# A minibinder against secretion activator protein

Target, secretion activator protein (possibly a single domain of it): MGYSGCIGCLFGKGDFVTDFDRAFAFVIGAEGGFTADPHDRGNWTGGEIGKGICRGTKYGISAAAYPDLDIGNLSLDDAKAIYCRDYWRPLHCDEFSFPKALVLFDCGVNQGVSRAIRFAQKAVGVAVDGLIGPITIGAIKSASDTDFVLKMLAERERHYRSLKAFDRYGKGWLSRLKHVRAVALDDLGVA

Starting minibinder, 92 residues: MKFLIANLDNEEDVEKLREFIREFDGVDPDELLELVRELIRRGRSIIIRLPNGSILFLFYRENSKYVRLQLFYISGNSNESYGAIIRRKRKR

The predicted pose of the binder on its target:
């Protein structure tokens, strides 16, 4: 390996790079590394510019959402544990194939867990109540991977376009949808 | 996040990938390209933590059309990040 001083974990075919590892890598790529811009309310522990301490956001883990965390010193493993606890597990992502899990997980992170569940319920034609139980899980499992991915992305885009903030942030949001689509469909061989 | 899809069978794509990788702080583009080719040849994935705190994910995948790597680079000290799908057509 040509990277002197690097520490890497080499994985072979059939080794345990998990679906969560792959989804986590995409999401923190989409969220970015570290920022402490004082003009972003998310970087303040009080949730408003100038309220509390400006501790920033790292790997998409914001001071506003986690006011007791030492964001600047957040390790990759710490971020991974938070994403697993607050998004991957509540969305039951281990129950689904990678393309479904990725789109659902990314939706939960960027648009909210309850909203991600409702989009999934709409995509698979069950009661749209934001409660992920056996009926919803079973319906997601039964849907084709490609159909679920595309329907989820359509619901996500519709939601972004309905927001007043779309004029300011819409290019970034649509770019994220394009990227998650590329990764999910690449795994299926249709990209 | 900046995102690139590159086909290793296409010389223009390889040059675009080289230029793309130049933006990865702490990464030598030629060394990473060599690693990419080796990982694809061996069918292997790697997660690398760079000395500057950046993280490089390289996940080997294959499907009916391609052998490829899904790449993510996240800066350890800024909000810069990069993603790529780097692929080569499967041999029949």
């Amino acid at each position: 390996m040509g990277y002197s001083g690097c520490i890497g974990c080499l994985f072979g075919k059939g080794d345990f790079v998990t679906d969560f590892d792959r989804a986590f890598a995409f999401v923190i790529g989409a969220e970015g590394g570290f920022t402490a811009d004082p003009h972003d309310r998310g970087n303040w522990t009080g949730g408003e510019i100038g309220k509390g301490i400006c501790r920033g956001t790292k790997y998409g883990i914001s001071a506003a959402a986690y006011p007791d965390l030492d964001i600047g010193n957040l390790s990759l493993d710490d971020a991974k544990a938070i994403y697993c606890r607050d998004y991957w597990r509540p969305l039951h992502c281990d129950e689904f194939s990678f393309p479904k899990a990725l789109v659902l997980f990314d939706c939960g992170v960027n648009q909210g867990v309850s909203r991600a569940i409702r989009f999934a319920q709409k995509a698979v034609g069950v009661a749209v109540d934001g409660l992920i139980g056996p009926i919803t899980i079973g319906a997601i499992k039964s849907a084709s991977d490609t159909d679920f991915v595309l329907k989820m992305l359509a619901e996500r885009e519709r939601h972004y376009r309905s927001l007043k903030a779309f004029d300011r942030y819409g290019k970034g949001w649509l770019s994220r949808l394009k990227h998650v689509r590329a990764v999910a469909l690449d795994d299926l061989g249709v990209a | 996040m900046k995102f690139l899809i590159a086909n290793l069978d296409n010389e223009e794509d390889v040059e675009k990938l080289r230029e793309f990788i130049r933006e990865f702080d702490g990464v030598d583009p030629d060394e990473l390209l060599e690693l990419v080719r080796e990982l694809i040849r061996r069918g292997r994935s790697i997660i690398i933590r760079l000395p500057n705190g950046s993280i490089l994910f390289l996940f080997y995948r294959e499907n009916s059309k391609y052998v490829r790597l899904q790449l993510f680079y996240i800066s350890g000290n800024s909000n810069e990040s990069y993603g790529a799908i780097i692929r080569r057509k499967r041999k029949r």

The site has a helical face, which includes target Arg22, Ala25, Phe26, Ile28, Gly29, Val183, Asp186 and Asp187, and a short strand running from Cys9 to Phe11. The binder's second strand pairs with that target strand, while its other strands lay side chains against the helices.

Every structure and binding effect described here is a computational prediction, not a measurement. Each mutant is built on, and compared with, the working design, meaning the best one so far.

## Phe57→Tyr

Binder Phe57, in the third strand, rests against target Ala25 and Ile28. According to the structural model, Phe57→Tyr greatly decreases binding, and it is dropped.

Tyrosine keeps Ala25 but loses Ile28, although binder Arg49 gains a salt bridge to target Asp77. The added hydroxyl probably fits poorly against this nonpolar patch.

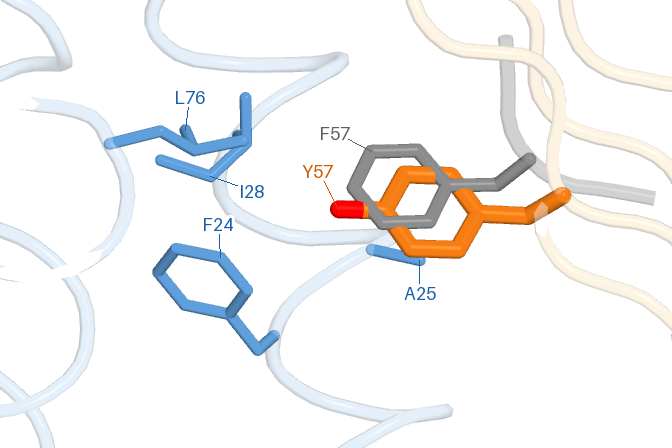
Phe57→Tyr beside target Phe24, Ala25, Ile28 and Leu76, with the old side chain gray, the new one orange and target residues blue. In every panel, a dashed line is a polar contact in that particular model; the text follows the consensus of the predictions, so the two can differ.

## Phe3→Thr and Ser78→Ile

Binder Phe3, in the first strand, lies on target His179 and Val183. Loop residue Ser78 makes backbone hydrogen bonds with target Gly33 and Phe34. The pair of substitutions seems, in the prediction, to hurt binding badly, and neither is kept.

No reliable binding arrangement emerges. Threonine offers much less nonpolar surface, and branched isoleucine could strain the loop, but their effects cannot be separated.

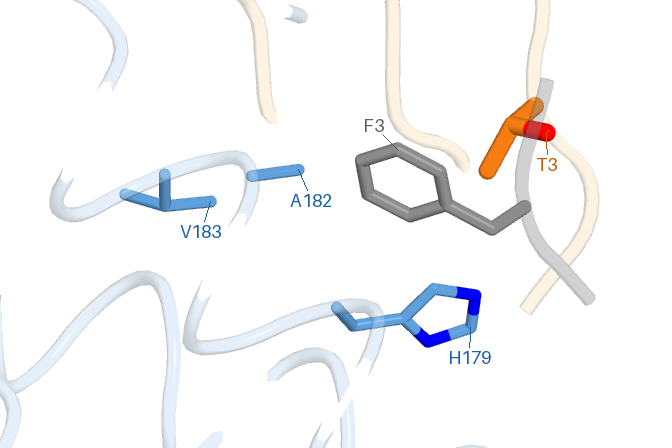
Phe3→Thr with target His179, Ala182 and Val183.

## Glu62→Ile

Binder Glu62, in the third strand, only grazes target Lys13. The Glu62→Ile variant is expected to bind far worse and is set aside.

Isoleucine finds no lasting contact, and the binder shifts on the target. Binder Ser45 loses its backbone bond to target Phe11, while binder Leu35 and Arg44 leave target Tyr3 and Leu10, respectively. The old residue's faint contact does not explain so large a change.

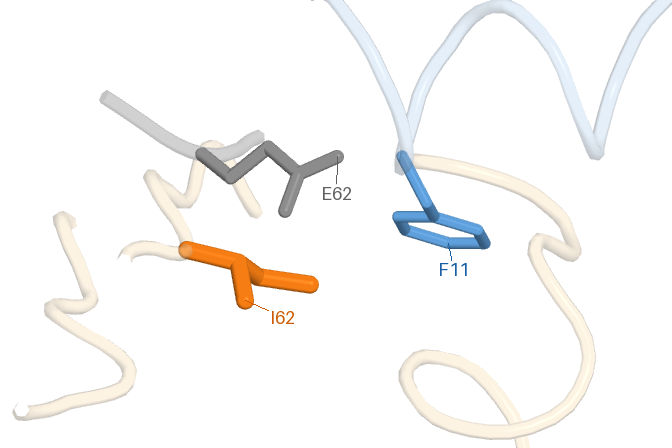
Glu62→Ile near target Phe11, with the old binder laid onto the new pose.

## Glu62→Leu and Ile85→Thr

Binder Glu62, at the fringe by target Lys13, changes together with Ile85, a fifth-strand residue lying against target Ala182, Val183 and Asp186. The predicted outcome is a large loss of binding, so the starting design stays.

The complex cannot be modelled with confidence. Threonine may weaken a nonpolar contact, but this is also the second mutant to suffer with a hydrophobic residue at 62, so either substitution could be responsible.

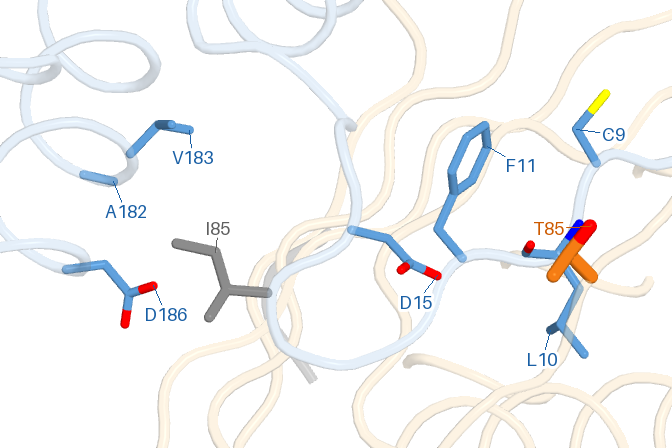
Ile85→Thr, with the variant laid onto the earlier design's pose, near target Cys9, Leu10, Phe11, Asp15, Ala182, Val183 and Asp186.

## Arg44→Glu and Arg49→His

Binder Arg44, in a loop, touches target Leu10, Phe11 and Gly12. Arg49, in the second strand, shares a backbone hydrogen bond with target Ile7. With these substitutions the modelled complex strengthens, and the mutant becomes the working design.

Glu44 touches the same residues as before. His49 gives up the Ile7 bond and settles against target Leu76, which binder Phe57 now reaches too. Binder Leu35 leaves target Tyr3, and binder Arg87 loses its bond to target Ala191. Better packing around Leu76 or the lower positive charge may help, but neither substitution can be credited alone.

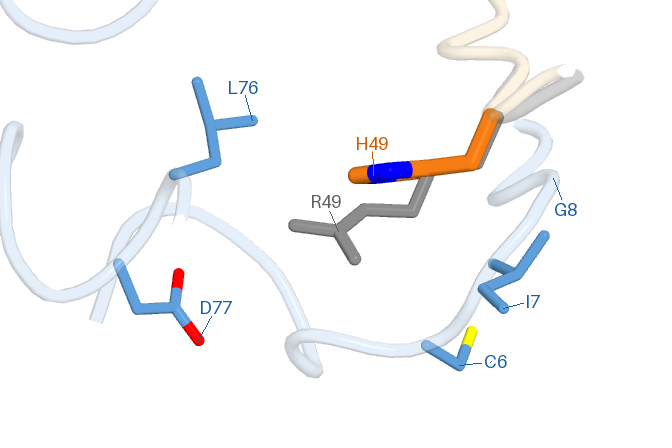
Arg49→His with target Cys6, Ile7, Gly8, Leu76 and Asp77.

## Phe57→His

Binder Phe57 now contacts target Ala25, Ile28 and Leu76. According to the structural model, Phe57→His sharply decreases binding, and phenylalanine stays.

The mutant has no dependable placement on the target. Histidine is smaller than phenylalanine and tyrosine is larger, but both add polar atoms, which suggests that this patch prefers a wholly nonpolar ring.

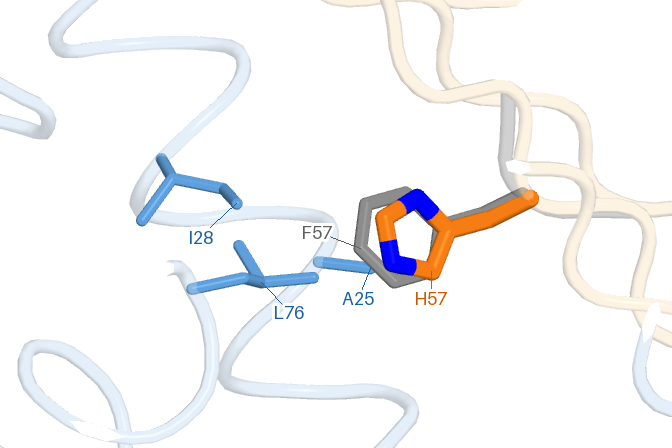
Phe57→His with target Ala25, Ile28 and Leu76.

## Phe72→Met

Binder Phe72, in the fourth strand, covers target Ala25 and Phe26. Phe72→Met looks very damaging to predicted binding and is not kept.

Methionine retains those neighbors and adds Gly29. Nearby polar contacts rearrange: binder Gln70 trades its bonds to target Arg22 and Asp186 for one to the Arg22 backbone, and binder Arg68 releases the Asp186 backbone. A flexible chain probably supports this surface less well than a flat ring.

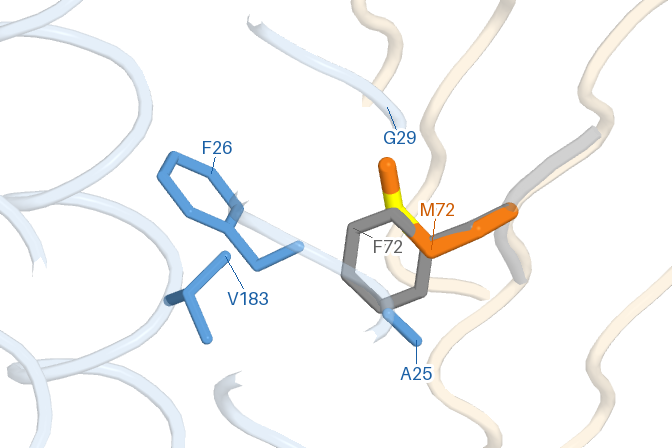
Phe72→Met with target Ala25, Phe26, Gly29 and Val183.

## Phe72→Tyr and Ile74→Val

Both binder positions are in the fourth strand, with Phe72 on target Ala25 and Phe26, and Ile74 on target Ile28, Gly29 and Tyr59. This variant is predicted to bind much worse, and it is discarded.

Tyr72 preserves the old ring's contacts. Val74 keeps Ile28 and picks up Gly32 but loses Gly29 and Tyr59, while binder Gln70 lets go of target Asp186. The shorter valine may leave a gap, though this mutant alone cannot assign the loss.

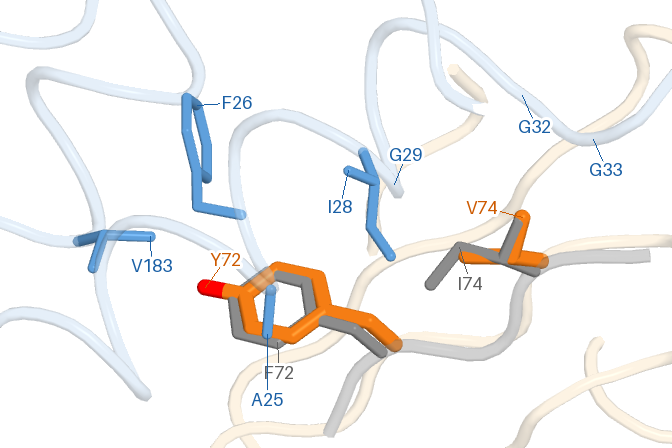
Ile74→Val and Phe72→Tyr with target Ala25, Phe26, Ile28, Gly29, Gly32, Gly33 and Val183.

## Ile85→Phe

Binder Ile85 sits against target Ala182, Val183 and Asp186. The computed outcome of Ile85→Phe is a steep loss of binding, so isoleucine remains.

The ring touches Ala182 and Val183 but not Asp186. Binder Arg68 also loses its salt bridge to target Asp187, and binder Met1 leaves target His179. Phenylalanine is probably too bulky to sit here without displacing its neighbors.

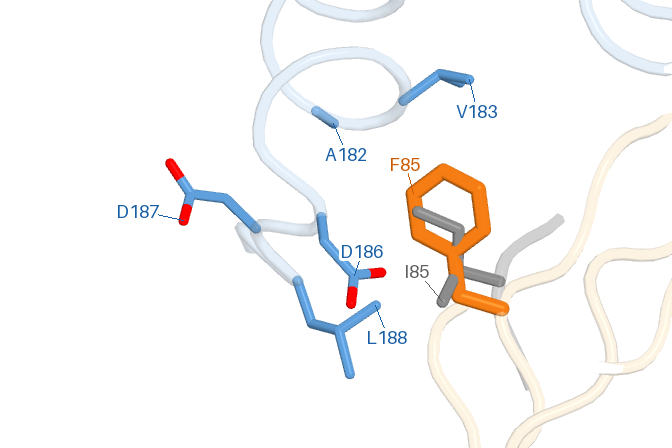
Ile85→Phe with target Ala182, Val183, Asp186, Asp187 and Leu188.

## Ile47→Lys

Binder Ile47, in the second strand, pairs its backbone with target Cys9 and leans on Phe11. Owing to Ile47→Lys, the predicted complex weakens greatly, and the substitution is dropped.

Lysine still touches Phe11, but the Cys9 bond disappears, as does the contact between binder Phe57 and target Leu76. A flexible, charged residue likely suits this nonpolar spot less well than isoleucine, whose branching also favors a strand.

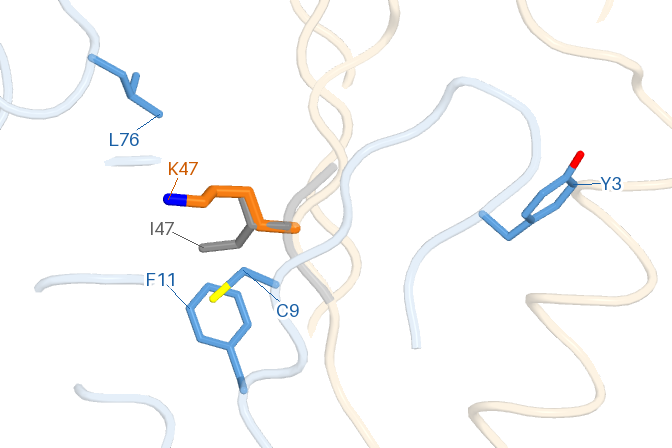
Ile47→Lys with target Tyr3, Cys9, Phe11 and Leu76.

## Ile47→Phe

The same binder isoleucine, bonded to target Cys9 and resting on Phe11, now becomes aromatic. According to the structural model, Ile47→Phe greatly decreases binding, leaving the working design unchanged.

The Cys9 bond survives, but the ring contacts Leu76 instead of Phe11, and binder Phe57 again loses Leu76. Taken with the lysine mutant, this suggests that the position needs a compact shape as well as hydrophobicity.

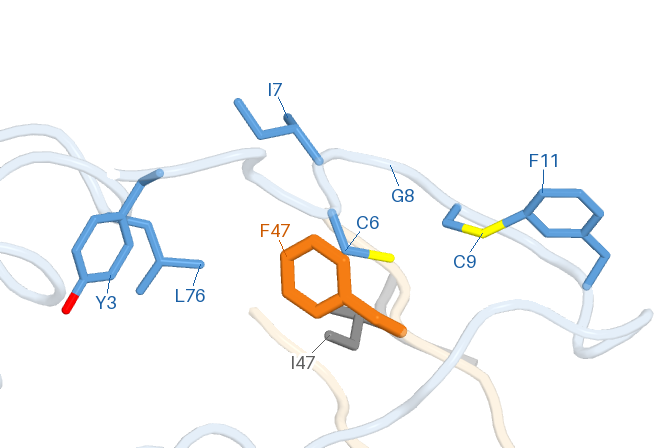
Ile47→Phe with target Tyr3, Cys6, Ile7, Gly8, Cys9, Phe11 and Leu76.

## Gln70→Tyr

Binder Gln70, in the fourth strand, hydrogen-bonds to target Arg22 and Asp186. Gln70→Tyr seems to hurt modelled binding, though less severely than the preceding losses, and it is not adopted.

Tyrosine keeps a bond to Asp186 and adds packing against Val183, but no longer bonds to Arg22. Binder Met1 also loses target Phe26. The extra nonpolar contact apparently does not make up for leaving the arginine without this partner.

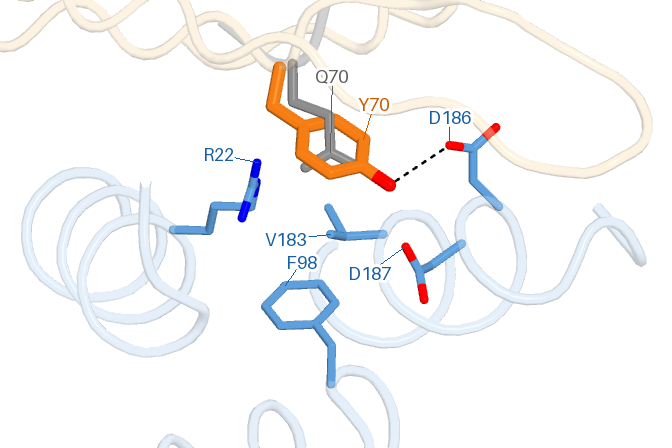
Gln70→Tyr with target Arg22, Phe98, Val183, Asp186 and Asp187.

## Arg61→Gln

Binder Arg61, in the third strand, forms a salt bridge with target Asp187 while lying against the like-charged target Arg22. The Arg61→Gln variant is expected to bind far worse, so arginine is retained.

Glutamine removes the repulsion and hydrogen-bonds to Arg22, but gives up the salt bridge. Binder Gln70 also loses target Asp186, and binder Ile85 loses target Ala182. Arginine's length and charge may help organize this whole polar cluster.

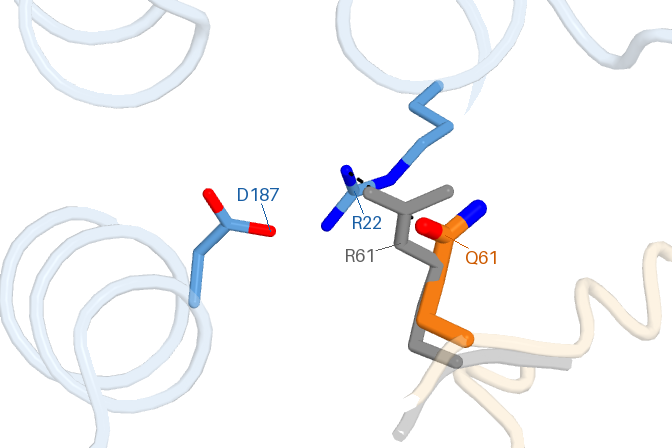
Arg61→Gln with target Arg22 and Asp187.

## Gln70→Glu

Binder Gln70 links target Arg22 and Asp186 through hydrogen bonds, and glutamate offers nearly the same shape with a negative charge. The predicted outcome of Gln70→Glu is a gain in binding, and this mutant becomes the working design.

Glu70 forms a salt bridge with Arg22, and binder Arg87 gains one with target Asp186. There are costs: Glu70 lies near the like-charged Asp187, binder Arg61 loses its bridge to that residue, and binder Arg68 releases the Asp186 backbone. The series of tyrosine, glutamine and glutamate suggests that pairing with Arg22 matters most here. It also implies that the lost Asp187 bridge does not by itself explain the Arg61→Gln result.

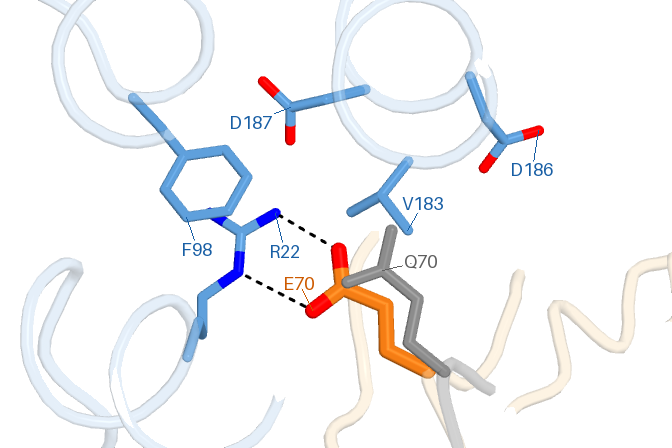
Gln70→Glu with target Arg22, Phe98, Val183, Asp186 and Asp187.

## Glu23→Gln and Phe72→Tyr

Binder Glu23, in the first helix, has no lasting target contact, while Phe72 lies on target Ala25 and Phe26. With these substitutions, the modelled complex holds about as well as before, and the working design is not replaced.

Gln23 likewise makes no persistent contact, and Tyr72 keeps the ring's partners. Position 72 therefore seems to accept either aromatic residue. That points toward Ile74→Val as the cause of the earlier loss, although the two mutants also differ at 23 and 70.

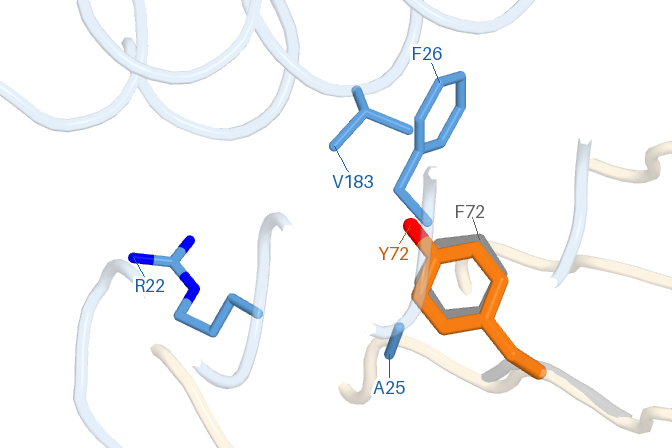
Phe72→Tyr with target Arg22, Ala25, Phe26 and Val183.

## Ser45→Tyr and Asn79→Tyr

Binder Ser45, in the second strand, touches target Phe11 and pairs with its backbone. Loop residue Asn79 only brushes target Gly32, Gly33 and Phe34. According to the structural model, the two substitutions greatly decrease binding, and neither is carried forward.

No trustworthy complex is obtained. A large ring could crowd the strand pairing or the loop, and the result does not say which.

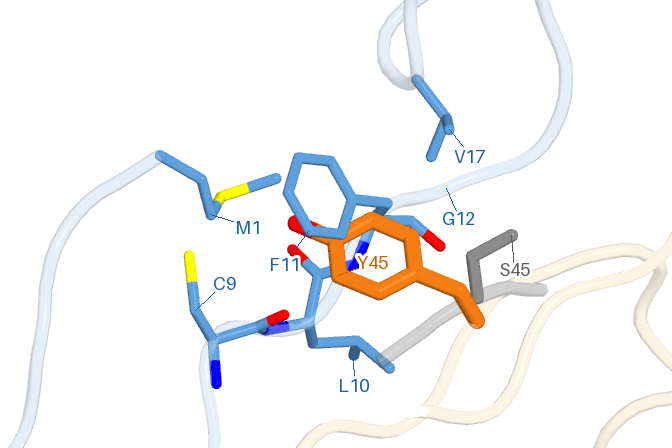
Ser45→Tyr, with the variant laid onto the earlier design's pose, near target Met1, Cys9, Leu10, Phe11, Gly12 and Val17.

## Lys65→Ser and Ser81→Tyr

Binder Lys65, in a loop, touches target Gly189 and hydrogen-bonds to its backbone. Ser81, in the fifth strand, does the same with target Gly29. Together the substitutions appear to hurt predicted binding severely, and both are dropped.

Ser65 makes no stable contact. Tyr81 lies on Gly29 and Ala30 without the hydrogen bond, and binder Met1 loses target Phe26 and Gly29. Serine may be too short at 65 and tyrosine may crowd Met1, but neither effect is isolated.

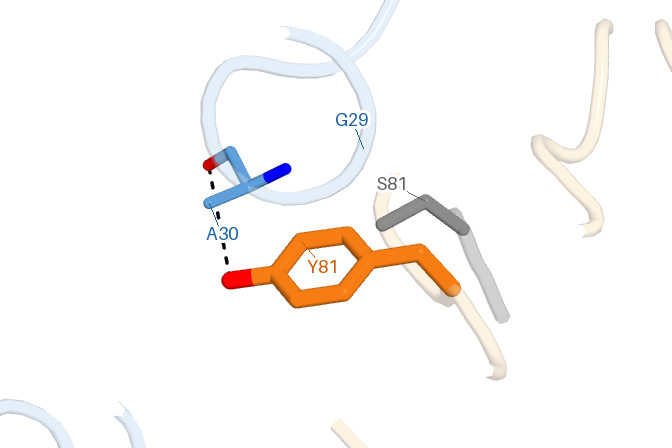
Ser81→Tyr with target Gly29 and Ala30.

## The resulting design

The best design carries Arg44→Glu, Arg49→His and Gln70→Glu. It is predicted to bind better than the start, and its interface is modelled with confidence.

Final sequence: MKFLIANLDNEEDVEKLREFIREFDGVDPDELLELVRELIRRGESIIIHLPNGSILFLFYRENSKYVRLELFYISGNSNESYGAIIRRKRKR

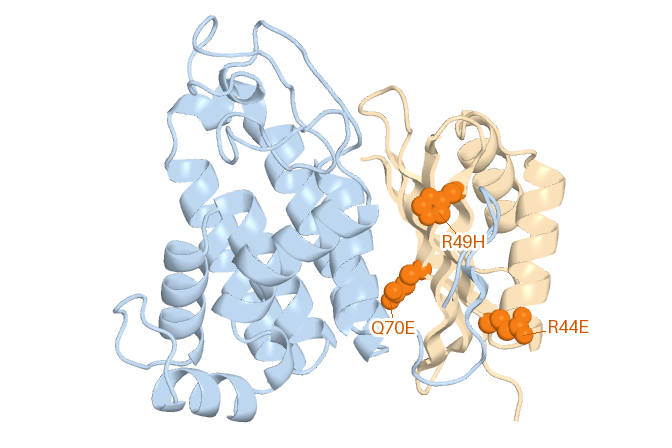
The whole final complex, with the target pale blue, the binder pale orange and side chains that differ from the start as orange spheres.

## What this target wants from a binder

The predictions favor closely fitted nonpolar side chains over the target's helices. Binder position 57 does best as phenylalanine against Ala25, Ile28 and Leu76, while 72 takes phenylalanine or tyrosine over Ala25 and Phe26. Isoleucine is preferred at 85, beside Val183, and probably at 74, beside Ile28. Binder Met1, Phe3, Ile55 and Phe59 extend this surface, though none was changed alone.

Along the target strand, the favored design pairs the backbones of binder Ser45 and Ile47 with Phe11 and Cys9, with isoleucine's compact side chain preferred at 47. Glu44 and His49 are supported only as a pair. At the charged patch, the predictions favor glutamate at binder position 70 facing target Arg22, with Arg61 retained and Arg68 and Arg87 meeting the target's aspartates.

The changes to avoid, on these predictions, are polar rings at 57, methionine at 72, lysine at 47, glutamine at 61, and bulky rings at 47, 70 or 85. Hydrophobic replacements for Glu62 are also disfavored, even though that residue hardly meets the target.